Researcher: Which surface of the target does the binder cover?

Modeller: In the models, it covers a stretch of beta strands, with neighboring loops and helices, on the 4'-phosphopantetheinyl transferase sfp from Eubacteriales. All structures and outcomes here are computed predictions, not measurements.

Researcher: The target sequence is: MELYIYENYRDMFPEASGRELTDLLILDALRQCGVHAGRVERTDRGKPYIAGVCTDPDEDRAICDNSDGRPYISVSHSGAYFGCLVSDVPAGLDIQQERNVRVEKVSRRYFTEEEQRYIEKTGSDGFFLLWARKEAYCKYTGRGLEEILGGTPVLGRSDVEFTDFQLEKGMYCSCCRKI

The starting minibinder, 69 residues long, is: MRRPYVPPIVIERGDVTTYYRPLFVREGDRLREYAIRIVAYTLRNERGRRFRRMEMEPISLEDGEAELQ

Here is the predicted structure of the unmutated complex.
């Protein structure tokens, strides 16, 4: 599992914006991990995935040579950062800039009692860490906000592994992957 | 025996930064102790623009094993 981080990502392809820009960034990340063919498609919920067309079945360096199947990807952007997670198992990525939030109010609505106790001990740092985990888990499942609204726990899970860090102070990052 | 908290270790050498974090993984009925190694490379793409590639892998710390009770 590899994560590709682009800082000031809006300047990476000056000719592109919006979805076109994010598609170019995804393809750039895939080139860095040796995937040179394919196109970005999206589910009904907007989750990107790689669809490949083998236009030359005799080409040894086509997408068919690069892997047995499509790599799993997950993308996120916040502030000046764009991230593309590339994985051989289902995975999810969230990048979450800290901001002014009524932490106690939001925690009571969307977090389990165990998670609320964690946030009480850790303050806003713990809140944004767990929020980034919930968002990454939603991207891992592909079910979106339903996971967060349903109070899906992100402490003590045995089905996924979380890797959490800060890209810089106040910029929380969580990678979720299937075990 | 109780396992102590191990803070992240950060090693920076030029364009490479390495992080080590403790990780506990359930494998069947066992809890295994690993560390997560995060290696961040600062690289340039074909357009000369910088990006970071971050590689994350568990590494085993099993010179002695802990079993779940």
């Amino acid at each position: 599992m590899e994560l590709y981080i682009y800082e000031n990502y809006r300047d990476m392809f000056p000719e592109a914006s919006g979805r076109e820009l994010t598609d170019l960034l995804i393809l750039d990340a895939l080139r860095q991990c040796g995937v040179h063919a394919g196109r970005v498609e999206r589910t009904d919920r907007g989750k990107p995935y790689i669809a490949g067309v083998c236009t030359d079945p005799d080409e040894d360096r086509a997408i068919c040579d690069n892997s047995d199947g499509r790599p799993y990807i997950s993308v996120s952007h916040s502030g000046a950062y764009f991230g593309c997670l590339v994985s051989d198992v289902p995975a999810g990525l969230d990048i979450q800039q800290e901001r002014n939030v009524r932490v106690e109010k939001v925690s009571r609505r969307y977090f389990t009692e165990e998670e609320q106790r964690y946030i009480e001990k850790t303050g806003s740092d713990g809140f944004f860490l767990l929020w980034a985990r919930k968002e990454a888990y939603c991207k891992y499942t592909g079910r979106g906000l339903e996971e967060i609204l349903g109070g899906t726990p992100v402490l003590g899970r045995s089905d996924v592994e979380f890797t959490d860090f800060q890209l810089e102070k106040g910029m929380y990052c969580s990678c979720c992957r299937k075990i | 025996m109780r396992r102590p908290y191990v803070p992240p270790i950060v090693i920076e050498r030029g364009d490479v930064t390495t992080y080590y974090r403790p990780l506990f993984v359930r494998e069947g009925d066992r809890l295994r102790e690993y560390a997560i190694r995060i290696v961040a490379y600062t690289l340039r793409n074909e357009r000369g623009r910088r990006f970071r590639r971050m590689e994350m892998e568990p590494i085993s710390l099993e010179d002695g094993e802990a079993e779940l009770q």

Each round is compared with the parent, the best design so far. What comes of E46->Y and R47->P in a binder loop, with R50->H in strand 4?

Modeller: The variant ranks lower, so the start remains the parent. Neither design can be placed reliably on the target, which leaves no contacts to explain the difference.

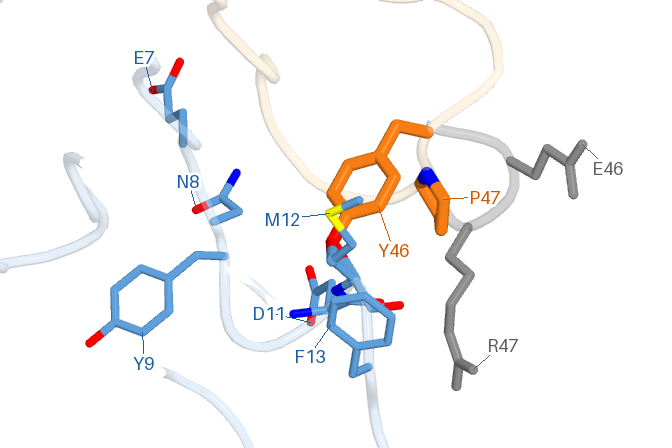
E46->Y and R47->P near target D11, M12 and F13, with the old binder overlaid on the new pose; old side chains are gray, new ones orange and target residues blue. In every panel, a dashed line is a polar contact in that particular model; the text counts only contacts that most of the models share.

Researcher: And the loop replacement R47->P alone?

Modeller: It is computed to be unfavorable and is dropped. Proline may restrict the loop's shape, but the binder's position is again too uncertain to tell.

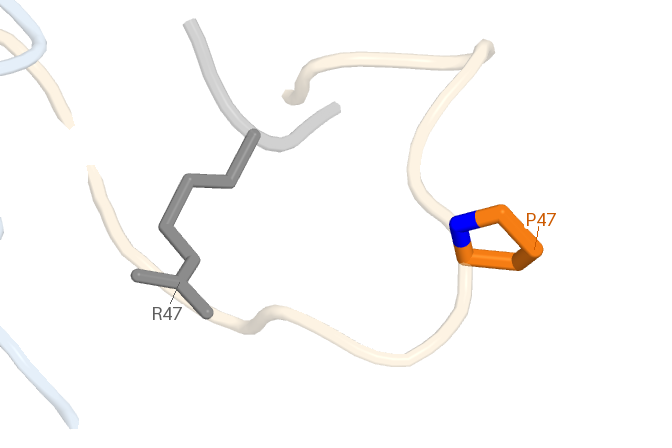
R47->P, with the old binder overlaid on the new pose and no target residue near enough to draw.

Researcher: What about M54->L in strand 4?

Modeller: The ranking is about level, and the parent stays. This variant does have a defined pose: L54 forms a backbone hydrogen bond with target L3 and lies against hydrophobic L3, I5 and F165.

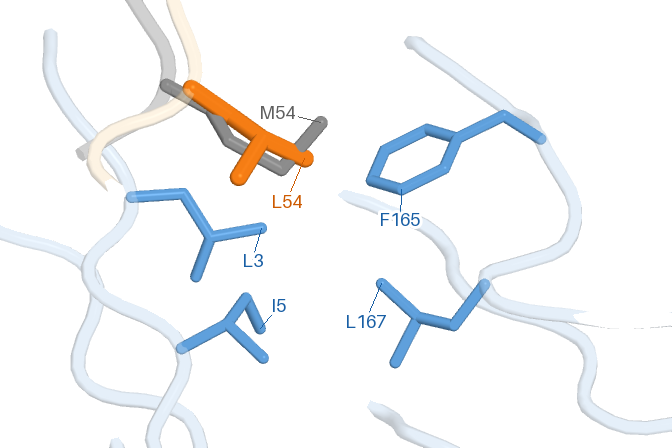
M54->L beside target L3, I5, F165 and L167.

Researcher: How do R2->E and R3->E in the N-terminal loop fare with M56->F in strand 4?

Modeller: Predicted affinity rises sharply, and this becomes the parent. Where the start has no dependable pose, binder E2 now forms a salt bridge with target R117. Binder E3 pairs with target R133, rests against L155 and hydrogen-bonds to the G156 backbone. Binder F56 sits among target M1, E2, L3, T163, F165 and C175. Acids suit those arginines and a ring suits that largely nonpolar patch, but no replacement can be credited separately here.

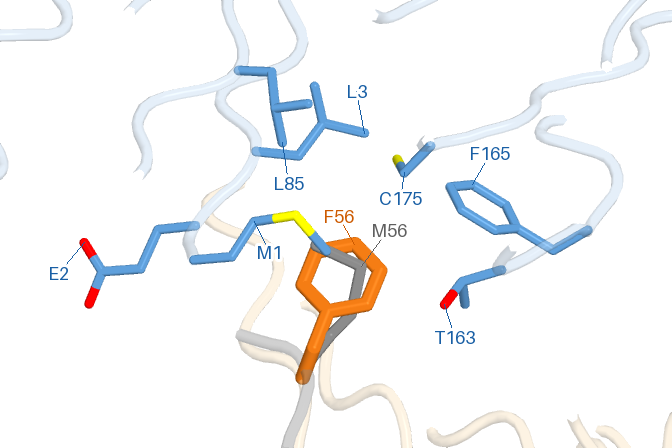
M56->F among target M1, L3, T163, F165 and C175.

Researcher: What of I36->T and N45->Y in strand 3, plus F56->H?

Modeller: Predicted binding is much weaker, and the set is discarded. In the parent, I36 touches target T163, N45 hydrogen-bonds to target D28, and F56 covers the nonpolar patch. The variant has no reliable placement. Added polarity at 36 and 56, or bulk at 45, could be responsible.

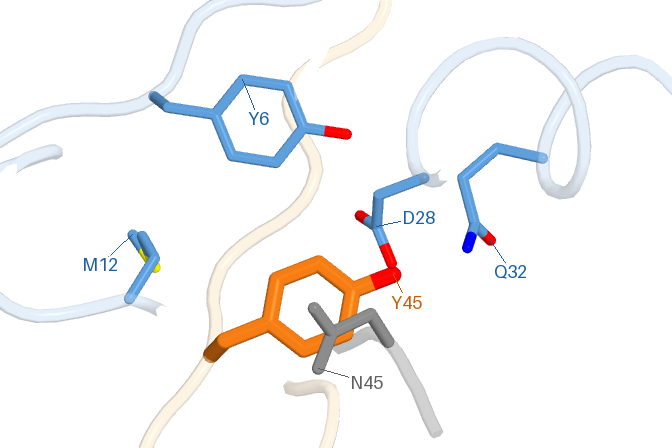
N45->Y near target Y6, M12, D28 and Q32, with the variant overlaid on the earlier pose.

Researcher: And E3->R, with R21->E in strand 2 and R49->E in strand 4?

Modeller: That ranks lower than the parent. Binder R3 only grazes target Y118, giving up the R133 salt bridge, and binder E2 loses target R117. Position 21 loses its hydrogen bond to the target D164 backbone, while 49 stays against target M12. Charge reversal at 3 is a plausible cause, though it is not isolated.

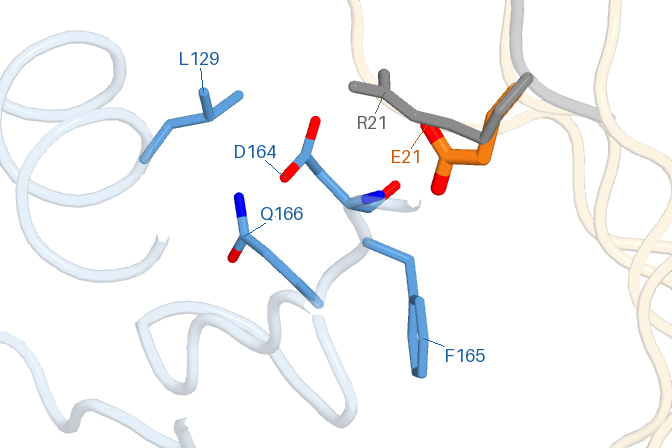
R21->E near target L129, D164, F165 and Q166.

Researcher: What happens with P4->R in the N-terminal loop, R26->V in strand 2 and R50->P?

Modeller: Predicted affinity falls steeply, so none is kept. Positions 4 and 50 make only glancing contact before or after. Binder R26, however, lies along the target loop from G156 to S158 and hydrogen-bonds to its backbone, whereas V26 makes no lasting contact. Binder E2 also loses its salt bridge. Releasing the target loop may matter, as may putting proline in a strand.

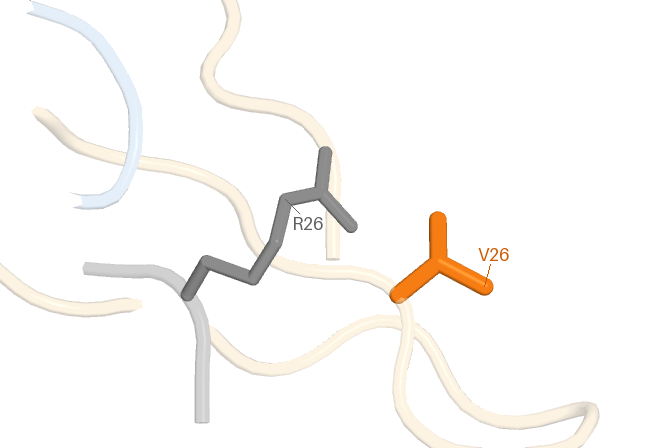
R26->V, with the old binder overlaid on the new pose and no target residue within drawing range.

Researcher: How does F56->V compare?

Modeller: It is computed to be unfavorable, and F56 stays. Valine still reaches target M1, T163 and C175, with a backbone hydrogen bond to M1, but no longer meets target E2, L3 or F165. The patch appears to reward size as well as hydrophobicity.

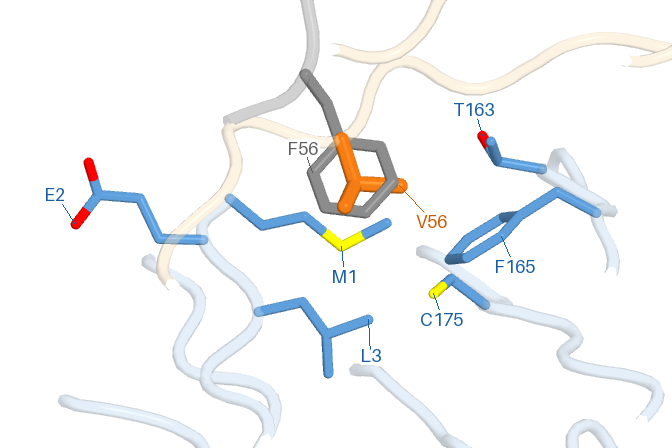
F56->V facing target M1, L3, T163, F165 and C175.

Researcher: What does R53->P do in strand 4?

Modeller: The design ranks far lower. Binder R53 lies against target Y4, while the proline variant has no trustworthy pose. Proline lacks a backbone NH and fits strands poorly, so it probably distorts this one.

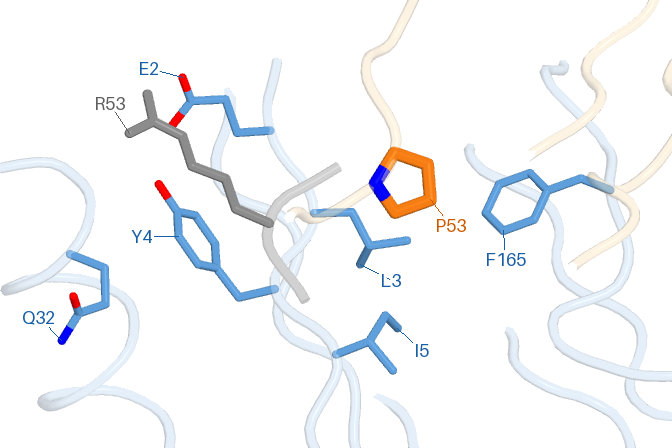
R53->P near target L3, Y4 and I5, with the variant overlaid on the earlier pose.

Researcher: And R53->H?

Modeller: Predicted binding is essentially unchanged, so R53 remains. Histidine keeps the contact with target Y4 and adds hydrogen bonds to target E2 and Y4, to no evident advantage. Strand shape seems to matter more here than arginine itself.

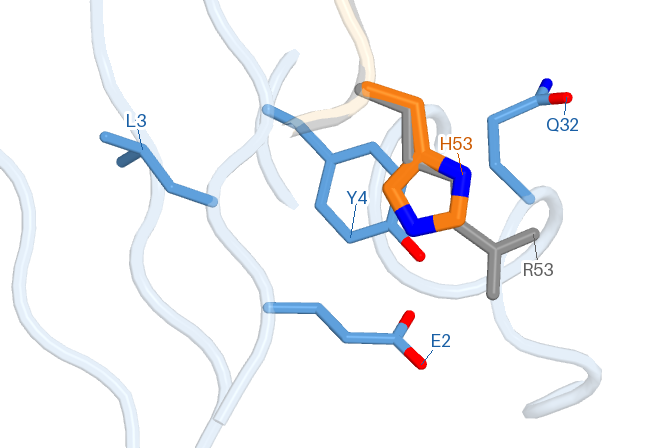
R53->H beside target E2, L3, Y4 and Q32.

Researcher: What about its strand neighbor, R52->P?

Modeller: That is computed to be strongly unfavorable. The parent's R52 touches target I5 and pairs with it backbone to backbone, and the variant cannot be placed with confidence. Proline likely interrupts this pairing between strands.

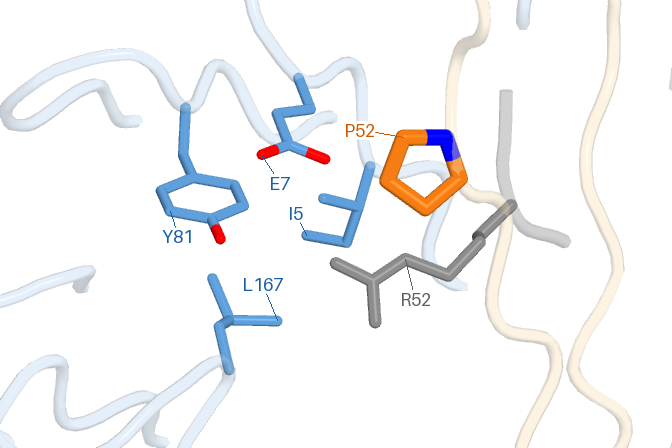
R52->P near target I5, E7, Y81 and L167.

Researcher: How does a round with binder E2->Y, V25->Q in strand 2 and N45->R turn out?

Modeller: It ranks far below the parent. Position 2 trades its salt bridge with target R117 for contact with Y118, and position 45 lets go of target D28. Q25 touches target I179, as valine does. Binder E3 and R26 also lose hydrogen bonds to the target loop. New polar contacts elsewhere apparently do not compensate, though the cost cannot be assigned to one replacement.

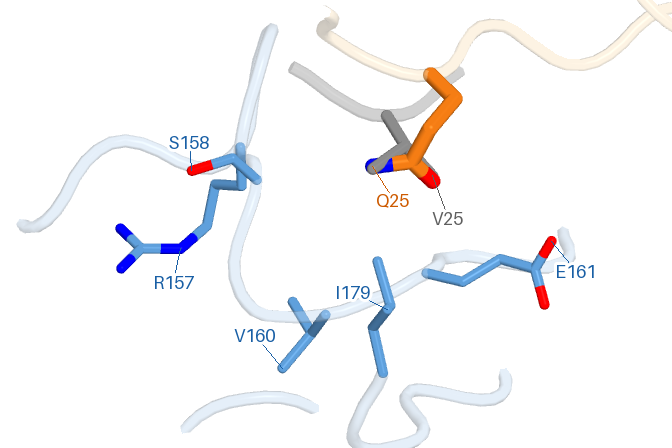
V25->Q near target R157, S158, E161 and I179.

Researcher: What follows from L23->V in strand 2?

Modeller: Predicted binding is much stronger, and V23 is carried forward. Both side chains touch target E161, so the local contact does not explain it. Elsewhere, binder Y19 gains contact with target F165, while binder R26 and Y34 gain hydrogen bonds to the target's L155 backbone and E161, respectively. Valine is smaller and favors strands, which may help the sheet settle against the target.

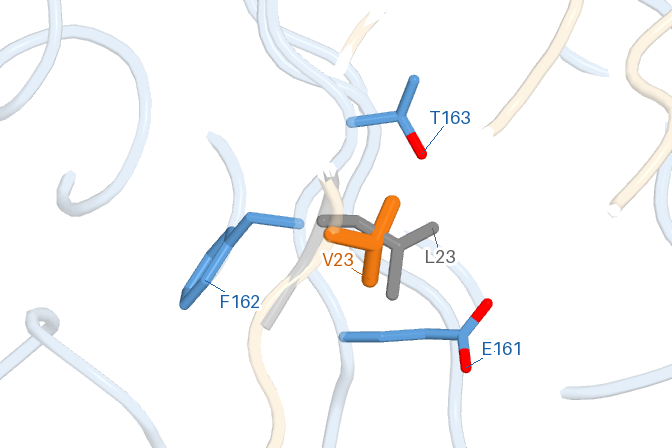
L23->V beside target E161, F162 and T163.

Researcher: And the loop replacement E46->R?

Modeller: The ranking hardly moves, and the parent is retained. E46 only brushes target R31, while R46 lies against it despite their like charges. Contacts elsewhere come and go, perhaps offsetting each other.

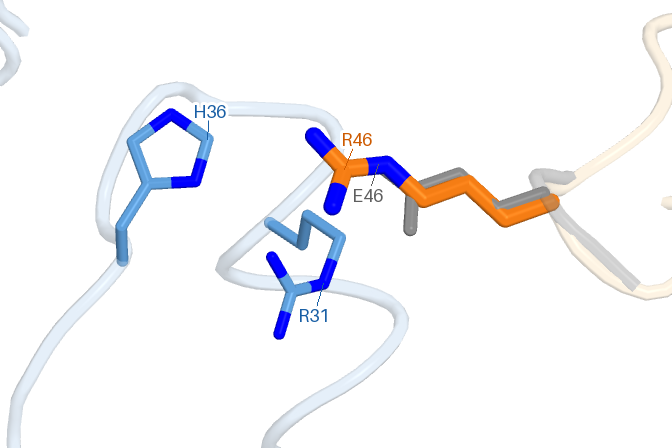
E46->R near target R31 and H36.

Researcher: What is the result of M54->K?

Modeller: Predicted affinity falls a long way. Binder M54 pairs with the target L3 backbone and nestles against L3 and F165, but with lysine the pose becomes uncertain. Burying a charge among those hydrophobic side chains is probably costly.

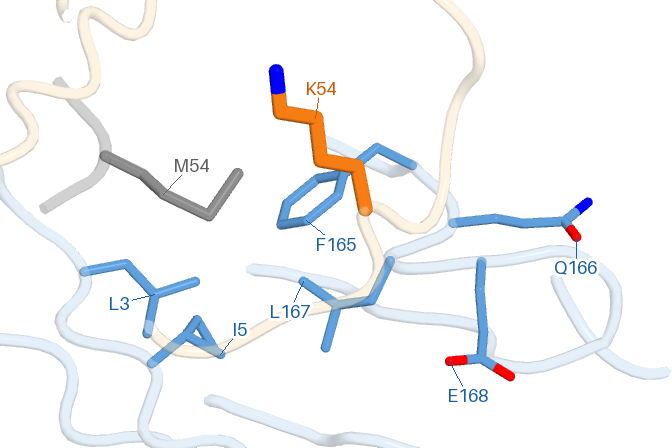
M54->K near target L3, I5, F165 and L167, with the variant overlaid on the earlier pose.

Researcher: How about E3->M in the N-terminal loop?

Modeller: It ranks much lower, so E3 stays. Methionine merely skims target Y118, abandoning glutamate's contacts with R133, L155 and G156. Binder E2 also loses target R117, and binder Y5 loses target T122. This single replacement suggests that the acid at 3 anchors the surrounding loop, consistent with the round containing E3->R.

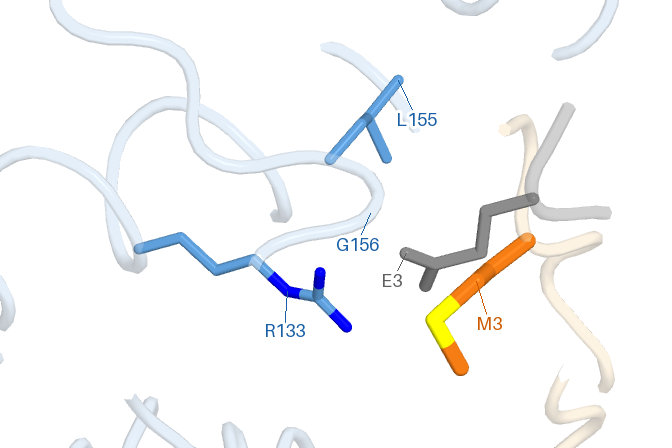
E3->M with target R133, L155 and G156.

Researcher: What does R21->V do in strand 2?

Modeller: It is computed to be favorable and joins the parent. Arginine's hydrogen bond to the target D164 backbone gives way to valine's packing against T163. Binder P8 gains target F165, and binder V25 and Y34 gain packing against target E161, although binder R26 loses some polar contacts. A compact, strand-favoring side chain may let the surfaces fit more closely.

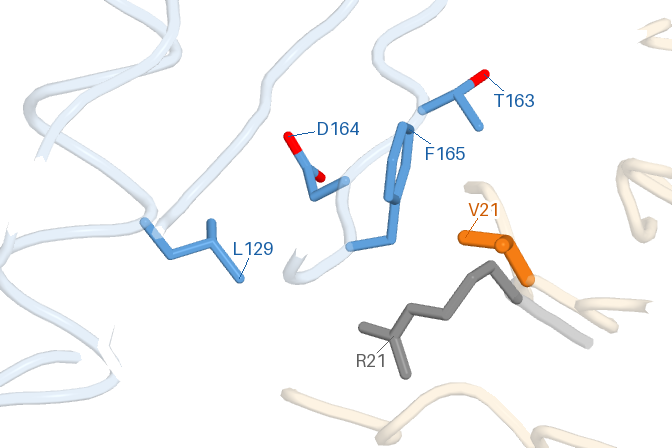
R21->V near target L129, T163, D164 and F165.

Researcher: And M54->F?

Modeller: Predicted affinity holds about steady, and M54 is kept. Phenylalanine preserves the contacts with target L3 and F165 and also reaches I5 and L167. Taken with leucine and lysine, this suggests that the site needs a hydrophobic residue but gains little from extra bulk.

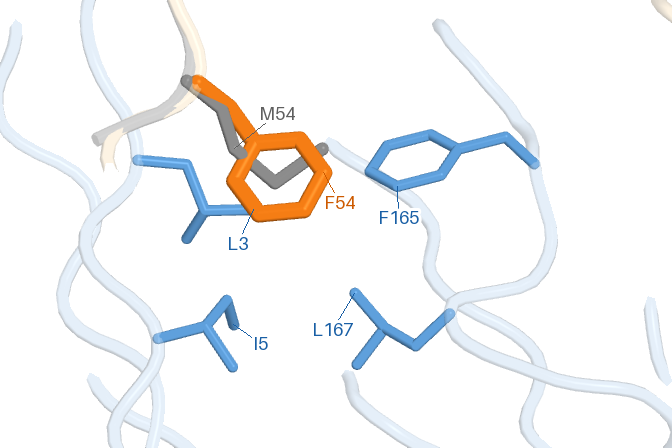
M54->F beside target L3, I5, F165 and L167.

Researcher: Which design ranks highest overall?

Modeller: The one carrying R2->E, R3->E, R21->V, L23->V and M56->F. It ranks far above the start and has a confidently predicted interface. Its sequence is: MEEPYVPPIVIERGDVTTYYVPVFVREGDRLREYAIRIVAYTLRNERGRRFRRMEFEPISLEDGEAELQ

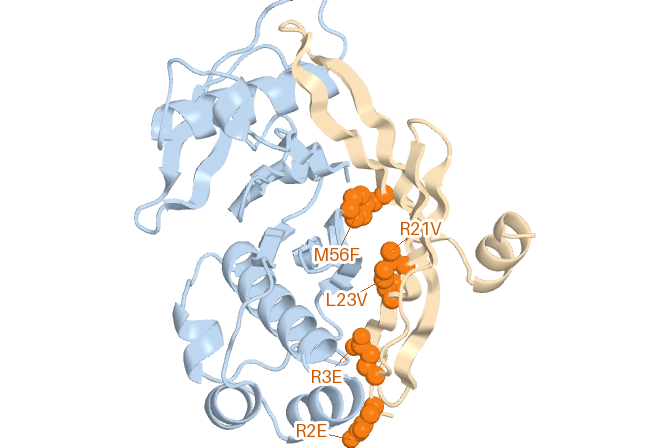
The whole final complex, with the target pale blue, the binder pale orange and side chains that differ from the start as orange spheres.

Researcher: What does this target want from a binder?

Modeller: The predictions favor an unbroken strand 4, with binder positions 52, 54 and 56 pairing with the backbone of target I5, L3 and M1. Position 54 suits methionine, leucine or phenylalanine, and 56 prefers a large hydrophobic ring that reaches target L3 and F165.

They also favor an acidic N-terminal loop, most clearly binder E3 facing target R133, and probably binder E2 facing R117. Compact valines suit 21 and 23, near target T163 and E161. Binder R26 along the target loop and binder N45 at target D28 look worth keeping, though that evidence comes from combined replacements.

The predictions argue against proline at 52 or 53, lysine at 54, a small side chain at 56, and loss of the acid at 3.